The surface this nanobody covers on a SUKH superfamily protein from Desmospora activa is mostly loops, with short stretches of strand and a little helix. It mixes charged side chains with oily ones, and includes a run of small residues whose backbone is open to hydrogen bonding.

Target sequence: MQWENGEKLDDHLIREMERYFGFRLPLDFVNVVKQYDGGRPVQYFFDYDRRKRVMFGELLSFNPNKKFNAVSAYGSLYEDEDIELPKELVPFALDPAGNLYCFDYSQDNIRPSVVFVDHEGSEDVDYICDTFTDLVNKLYLDR

Starting nanobody: QVQLVESGGGLVQPGRSLRLSCAASGYSLSNAFVAWYRQAPGKQRELVASIFSTGGTYYADSVKGRFTISRDNGKNTVYLQMNSLKPEDTAVYYCNVPLPSYWGQGTQVTVSS

Backbone model:
């Protein structure tokens, strides 16, 4: 997969983010964000379940010094204390509407799945696939 | 306190242009994700265009090639340039920022002969 617009990310910032979230980030994801933090894949449509032409947008930045980053997105998910989302969601990407792709550690705190969460406060967590690499392998160009 | 205010709507003839503005107070649009939506009477709100923190953009198929989203960080404002307007573009246009989600009150665009 080719990535655009990303920046290199230092290993110590990755470890700082891991300490903040309380989880190790998947190695396949880390290998991408070390070179393309906040980057965009050149192929960004995918299908899952019965939905077709679902869009991936861009990676969230894992640099905590960026204004819009994975930490701020995480805080926004849980701002409403009455929300019934699993606490083990780590947002890592956006779609074009500002919804989130997250690593879901709720079933396995070492090997998270990939899920989708609507930013308008749906409590639904839509399973997408097992790994970041599985998601990337689903992506295709429209035409 | 976050406020988003849309402006620049109006009544125009088909084929004309409008530029919408979304100005923010209490929230910095610099390096933010910002989206424009529209809602026609009796229809669901639909995504029109987005600008990502990196400057990457998205356009709905119905507006691609006619609409351009842009950002002026110095004015804390996001624009939607709407060219070659059609009657089907008639709607209330809203700007939105997610995480947390804030919406403007909307600006009416009416395209009629």
């Amino acid at each position: 997969m080719q990535w655009e617009n990303g920046e290199k990310l230092d290993d110590h910032l990755i470890r700082e983010m891991e300490r903040y979230f309380g989880f190790r980030l998947p190695l396949d994801f880390v290998n991408v964000v070390k070179q393309y933090d906040g980057g965009r894949p050149v192929q960004y449509f995918f299908d899952y379940d019965r939905r077709k032409r679902v869009m991936f947008g861009e990676l969230l930045s894992f640099n905590p010094n960026k204004k819009f980053n994975a930490v701020s997105a995480y805080g926004s998910l849980y701002e409403d204390e009455d929300i019934e989302l699993p606490k083990e969601l780590v947002p890592f990407a956006l779609d074009p509407a500002g919804n989130l792709y997250c690593f879901d550690y709720s079933q396995d705190n070492i090997r998270p799945s990939v899920v989708f969460v609507d930013h308008e406060g749906s409590e639904d967590v839509d399973y997408i696939c097992d790994t970041f690499t599985d998601l990337v392998n689903k992506l295709y160009l429209d035409r | 306190q976050v406020q988003l205010v849309e402006s620049g709507g109006g009544l125009v003839q088909p084929g004309r242009s409008l530029r919408l503005s979304c100005a923010a107070s209490g929230y910095s649009l610099s390096n933010a994700f910002v989206a424009w939506y529209r809602q026609a009477p009796g229809k669901q709100r639909e995504l029109v265009a987005s600008i990502f923190s990196t400057g990457g953009t998205y356009y709905a198929d119905s507006v691609k090639g006619r609409f351009t989203i842009s950002r002026d960080n110095g004015k804390n404002t996001v624009y939607l340039q709407m060219n070659s307007l059609k009657p089907e573009d008639t709607a209330v246009y809203y700007c939105n920022v997610p995480l947390p989600s804030y919406w403007g009150q909307g600006t009416q665009v009416t395209v009629s002969s």

Residues are numbered sequentially along each chain, not by an antibody scheme. At the start, the binder's Phe33, Leu47, Ser50, Phe52 and Tyr58 gather around the target's Pro96. Of the three binding loops, CDR1 also meets the target's Phe68, CDR2 reaches its Glu58, and CDR3 lies against its Ser76, Leu100, His119 and Glu120. All the structures and outcomes here are computed, by predicting each complex and assessing its interface, and none is measured.

What happens with isoleucine in place of Thr54, in CDR2? The design scores far below the starting nanobody, which remains the current lead. Threonine rests against the target's Glu58 and hydrogen-bonds to it, whereas the isoleucine variant cannot be placed reliably on the target. Isoleucine keeps the branched shape but has no hydroxyl, so it may give up a polar contact without supplying anything in return.

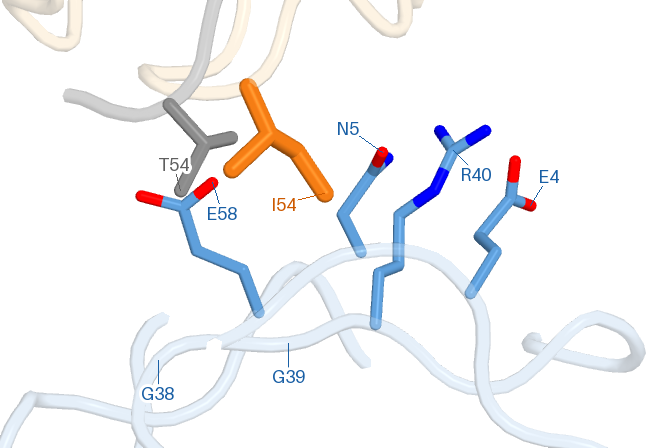
Isoleucine in place of Thr54 near the target's Arg40 and Glu58, with the old side chain gray, the new one orange and target residues blue. Here and below, any dashes link polar atoms that lie close in one sampled model; the discussion ignores those that don't recur across predictions.

How about serine in place of Gly56 together with phenylalanine in place of Tyr58? This CDR2 pair scores about level with the current lead and is not kept. Glycine only grazes the target's Arg40 and Glu58, while serine lies against Arg40 and hydrogen-bonds to Asn5 and Glu58. Phenylalanine covers the target's Met55 and Pro96 just as tyrosine does. The tyrosine hydroxyl looks dispensable, although the two substitutions could be offsetting each other.

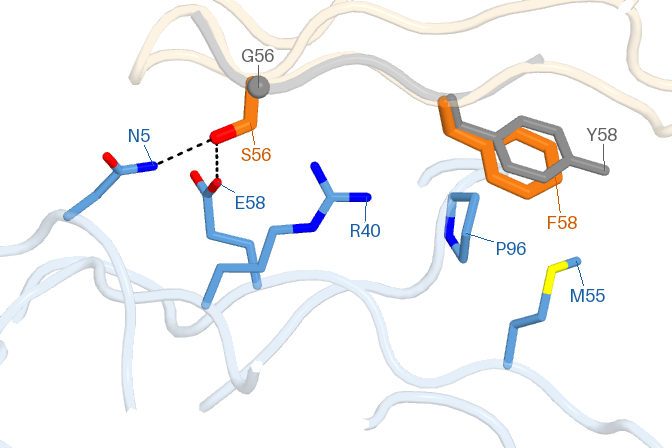
Serine in place of Gly56 and phenylalanine in place of Tyr58, with the target's Asn5, Arg40, Met55, Glu58 and Pro96.

What does aspartate in place of Asn31 do in CDR1? It scores above the starting design and becomes the current lead. Asparagine just brushes the target's Phe68, and aspartate brushes both Phe68 and Lys67. A negative charge near that lysine may be favorable, but such light contacts do not settle the reason.

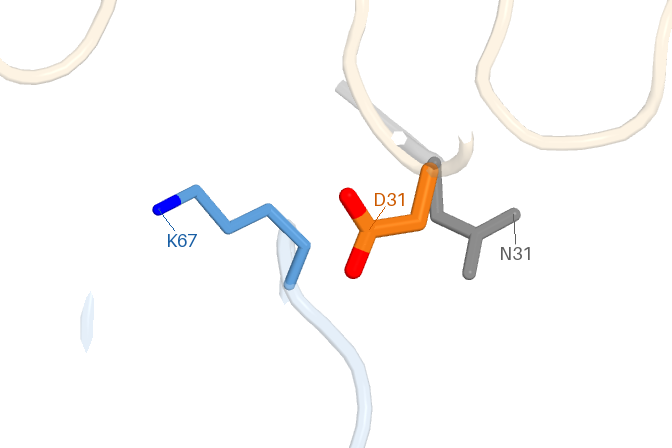
Aspartate in place of Asn31, with the target's Lys67.

In CDR3, what comes of tyrosine in place of Pro98? The variant scores below the current lead, so proline stays. Proline sits against the target's Phe68, Gly98 and His119. Tyrosine keeps Gly98 but trades the others for Ala97, hydrogen-bonding to its backbone. Elsewhere, the binder's Leu99 leaves the target's Leu100, and the binder's Ser101 loses its hydrogen bond to the target's Glu120. Proline's rigid ring may be holding the loop in a shape that suits its neighbors.

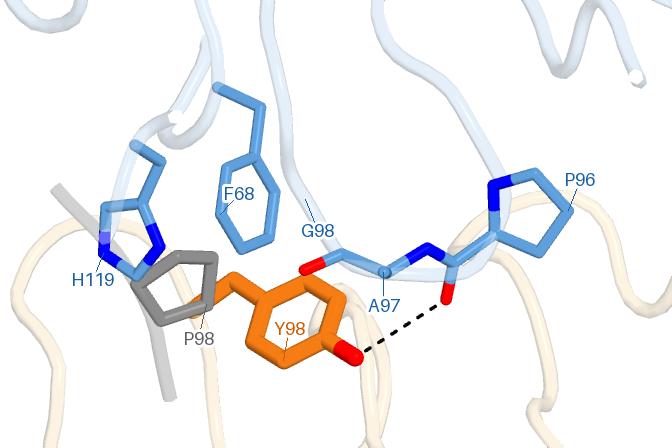
Tyrosine in place of Pro98, with the target's Phe68, Ala97, Gly98 and His119.

How does the design fare with phenylalanine in place of Ser50? It lands far below the current lead. This CDR2 serine hydrogen-bonds to the backbone of the target's Pro96, and with phenylalanine the prediction finds no convincing arrangement. The ring cannot make that bond and is probably too bulky for a spot already surrounded by binder side chains.

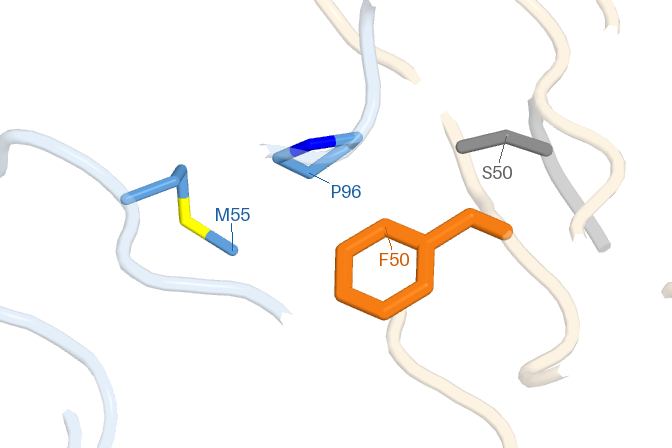
Phenylalanine in place of Ser50, beside the target's Met55 and Pro96.

What about valine in place of Tyr58? This round scores far below the current lead. Valine still touches the target's Met55 and Pro96, but contacts shift along CDR2. The binder's Ser50 and Ser53 gain some, its Phe52 and Thr54 lose some, and its Thr57 drops a backbone hydrogen bond to the target's Arg40. Since phenylalanine is tolerated in the earlier pair, a broad, flat ring may be what seats this loop.

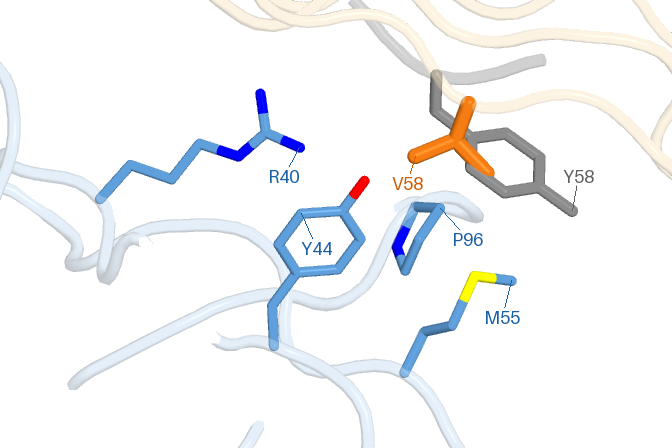
Valine in place of Tyr58, with the target's Arg40, Tyr44, Met55 and Pro96.

Where does lysine in place of Gly56 leave the design? Far below the current lead. Glycine's faint contacts with the target's Arg40 and Glu58 give way to a salt bridge with its Glu4. That gain does not explain the drop, though a long, positive side chain could be costly so near Arg40.

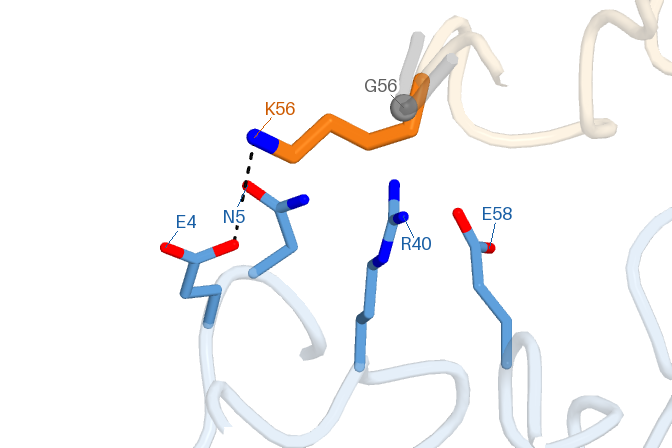
Lysine in place of Gly56, with the target's Glu4, Asn5, Arg40 and Glu58.

What is the effect of asparagine in place of Ser101, in CDR3? The design scores above the current lead, and the substitution is carried forward alongside Asp31. Asparagine keeps serine's hydrogen bond to the target's Glu120 and also leans on its His119, while the binder's Ser53 gains contact with the target's Phe68. A slightly longer polar side chain seems to cover more surface while still suiting its acidic neighbor.

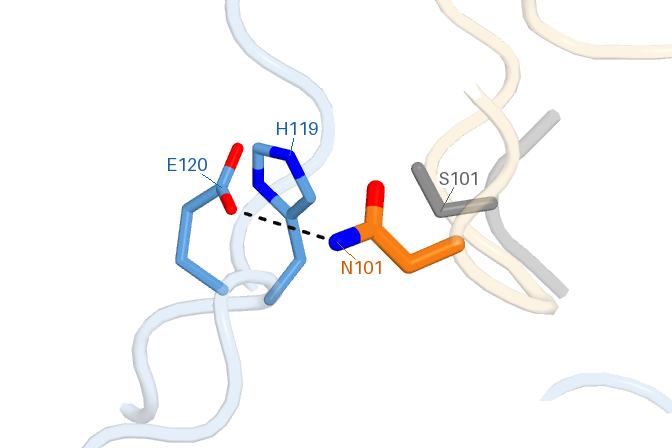
Asparagine in place of Ser101, beside the target's His119 and Glu120.

What if CDR2 takes tyrosine in place of Ser53 and phenylalanine in place of Thr54? Together they score above the current lead, and both are kept. Where serine touches only the target's Phe68, tyrosine lies across Leu60, Phe68 and Leu94, a hydrophobic patch well suited to a ring. Threonine's partner is the target's Glu58, while phenylalanine also reaches its Gly6, Glu7, Gly38, Ser61 and Lys66. Both new residues make backbone hydrogen bonds with Glu58, and the binder's Tyr27 and Ala32 settle onto the target's Phe68.

This wider coverage may repay the loss of threonine's hydroxyl in a way isoleucine cannot. Because the substitutions arrive together, neither can take the credit alone.

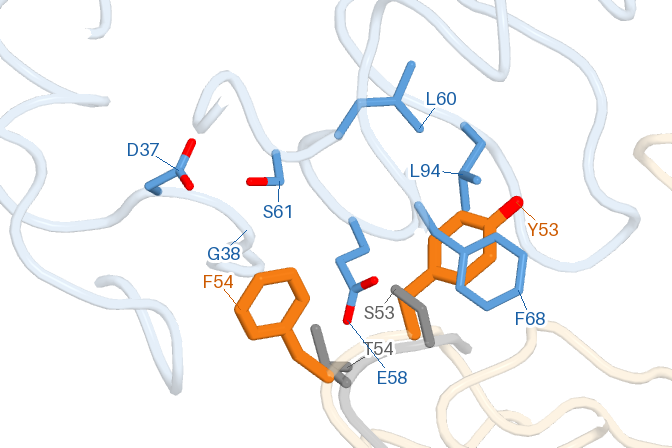
Tyrosine in place of Ser53 and phenylalanine in place of Thr54, with the target's Gly38, Glu58, Leu60, Ser61, Phe68 and Leu94.

On this version of CDR2, how does serine in place of Gly56 do alone? It scores about the same as the current lead, which keeps its glycine. Glycine skims the target's Asn5, Arg40 and Glu58, and serine hydrogen-bonds to each. The binder's Phe33 and Tyr37 gain contacts too, but its Tyr27 leaves the target's Phe68 and its Phe52 leaves the target's Arg40 and Gly57. The gains and losses may simply cancel.

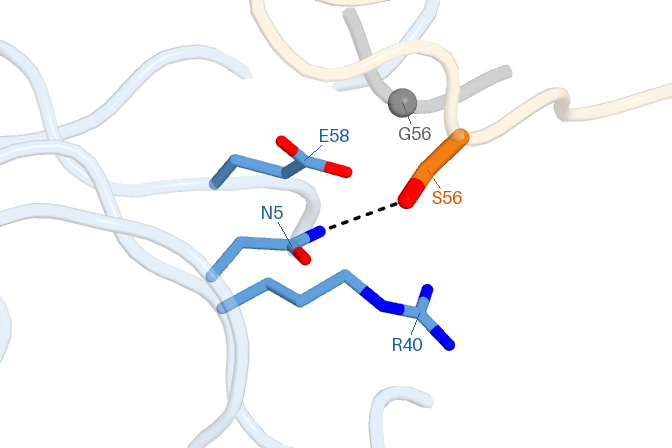
Serine in place of Gly56, with the target's Asn5, Arg40 and Glu58.

What follows from arginine in place of Ser50 plus aspartate in place of Phe54? The pair scores far below the current lead. No dependable complex emerges to show what replaces serine's bond to the target's Pro96 or phenylalanine's broad contact. Arginine may be too large, as phenylalanine seems to be at position 50, and aspartate would bring negative charge near the target's Glu7 and Glu58. Either could account for the fall.

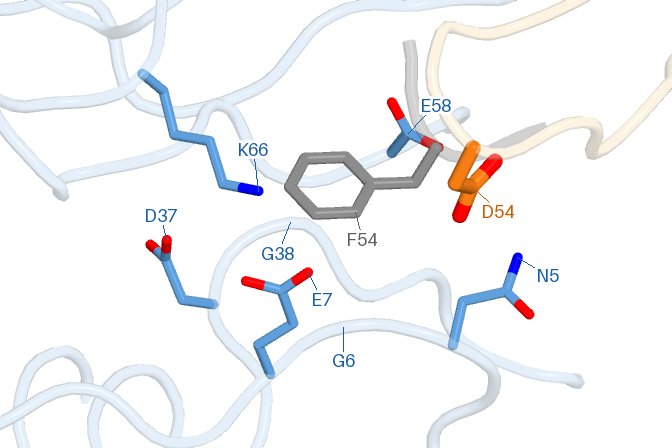
Aspartate in place of Phe54, laid onto the earlier design's pose near the target's Glu7, Asp37, Glu58 and Lys66.

How does CDR3 respond to histidine in place of Leu99 and tyrosine in place of Pro100? The result is far below the current lead. The binder's leucine nestles against the target's Ser76 and Leu100, and its proline against the target's Glu79, but the variant's position is too uncertain to read. Histidine may be a poor match for a leucine partner, and removing proline may loosen the loop. This round cannot separate the two.

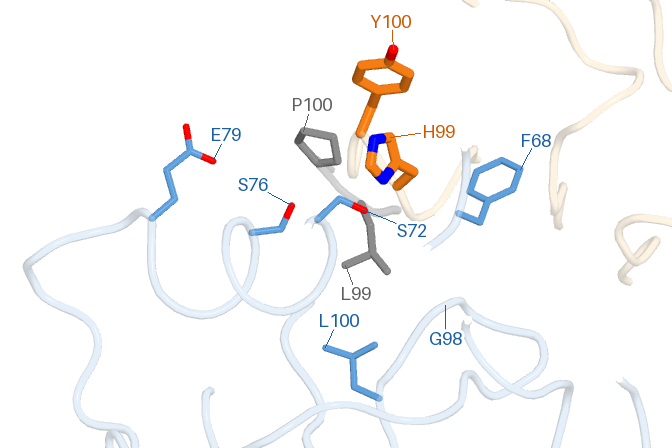
Histidine in place of Leu99 and tyrosine in place of Pro100, with the target's Ser76, Glu79 and Leu100.

What happens with tyrosine in place of Phe33 in CDR1 and glutamine in place of Asn101 in CDR3? This design scores far below the current lead and has no trustworthy predicted placement. Phenylalanine spans the target's Leu94, Pro96, Ala97 and Gly98, a largely nonpolar surface where an added hydroxyl might not fit. Asparagine rests on the target's His119, and glutamine might overreach. Both changes are chemically small, and which matters more is unknown.

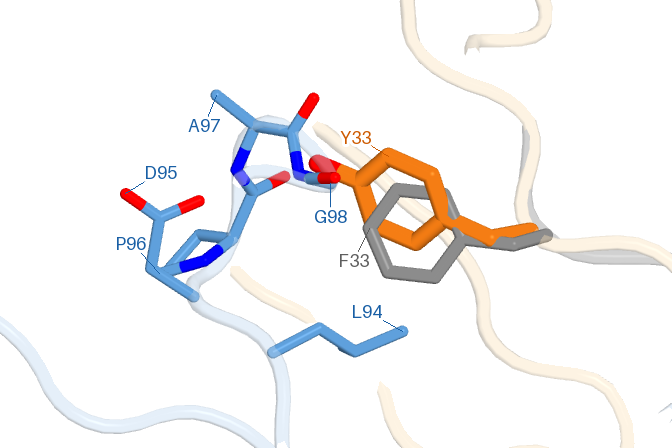
Tyrosine in place of Phe33, superimposed on the earlier design's pose beside the target's Leu94 through Gly98.

What does valine in place of Asn96 do at the base of CDR3? It puts the design far below the current lead. Asparagine only grazes the target's Ala97 and His119, and valine makes no consistent contact. The binder's Tyr37 picks up hydrogen bonds to those two residues, but its Tyr53 loses the target's Glu58 and Leu60, and its Phe52 loses the target's Arg40. Asn96 may therefore matter indirectly, by supporting how the loops sit.

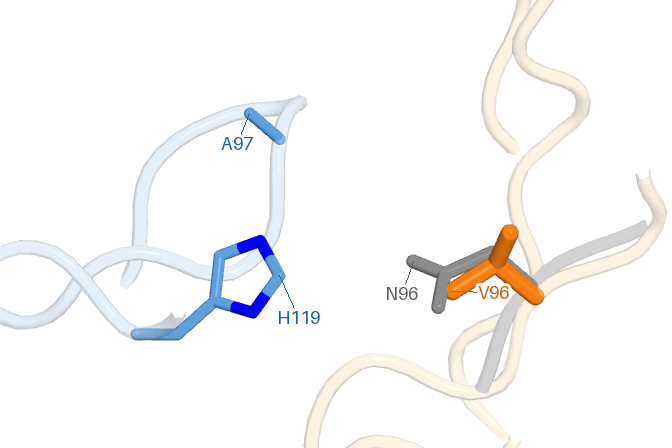
Valine in place of Asn96, near the target's Ala97 and His119.

How does leucine in place of Tyr58 compare? It scores far below the current lead. Tyrosine lies over the target's Met55 and Pro96, while the leucine variant finds no clear binding position. Taken with the valine and phenylalanine rounds, this suggests that being hydrophobic is not enough here and that the aromatic face counts.

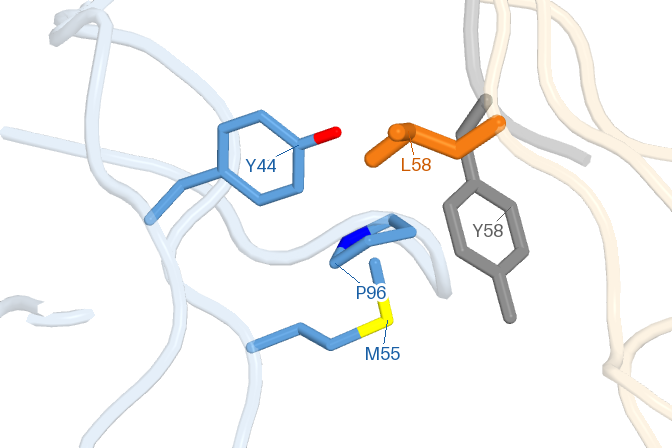
Leucine in place of Tyr58, with the target's Tyr44, Met55 and Pro96.

What comes of tyrosine in place of Phe52, in CDR2? The variant falls far below the current lead. Phenylalanine fits among the target's Arg40, Gly57, Glu58 and Pro96, and with tyrosine the complex is no longer predicted with confidence. The only difference is a hydroxyl, which may find neither room nor a partner at the tip of the ring.

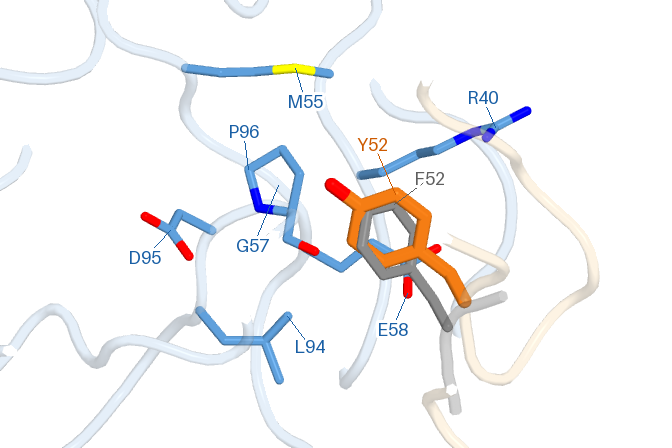
Tyrosine in place of Phe52, with the target's Arg40, Gly57, Glu58 and Pro96.

The best design overall carries aspartate in place of Asn31, tyrosine in place of Ser53, phenylalanine in place of Thr54 and asparagine in place of Ser101. It scores far above the starting nanobody, and its interface is confidently predicted.

Final nanobody: QVQLVESGGGLVQPGRSLRLSCAASGYSLSDAFVAWYRQAPGKQRELVASIFYFGGTYYADSVKGRFTISRDNGKNTVYLQMNSLKPEDTAVYYCNVPLPNYWGQGTQVTVSS

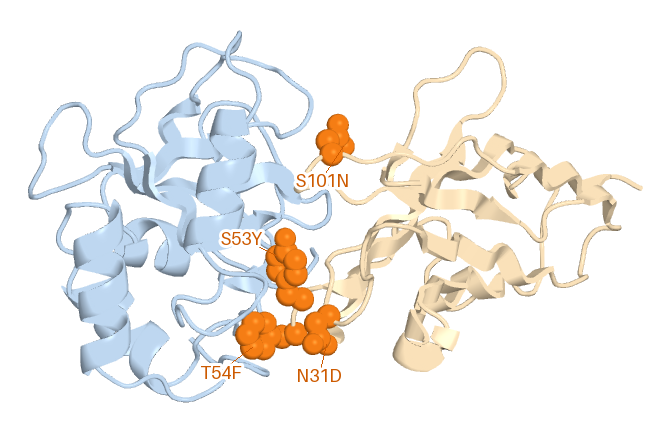
The whole final complex, with the target pale blue, the binder pale orange and the side chains that differ from the start as orange spheres.

Against this target, the predictions favor a binder with an aromatic core around the target's Pro96: phenylalanine at binder positions 33 and 52, an aromatic ring at 58, and a small serine at 50 to bond with the target's backbone. They favor extending that core with Tyr53 and Phe54 as a pair, covering the target's Leu60, Phe68 and Leu94 and the surface around its Glu58. Toward the edges, they prefer aspartate at binder position 31, near the target's Lys67, and asparagine at 101, against its His119, with the binder's Asn96, Pro98, Leu99 and Pro100 left intact.

The predictions disfavor bulk at binder position 50, a hydroxyl on the ring at 52, isoleucine at 54, lysine at 56, and valine or leucine at 58. Aspartate at 54 and tyrosine at 33 are suspect too, though each appears only in a pair. Extra polar contacts alone, such as those from serine at 56, bring no clear predicted gain, so a new contact is best judged by what happens to the packing around it.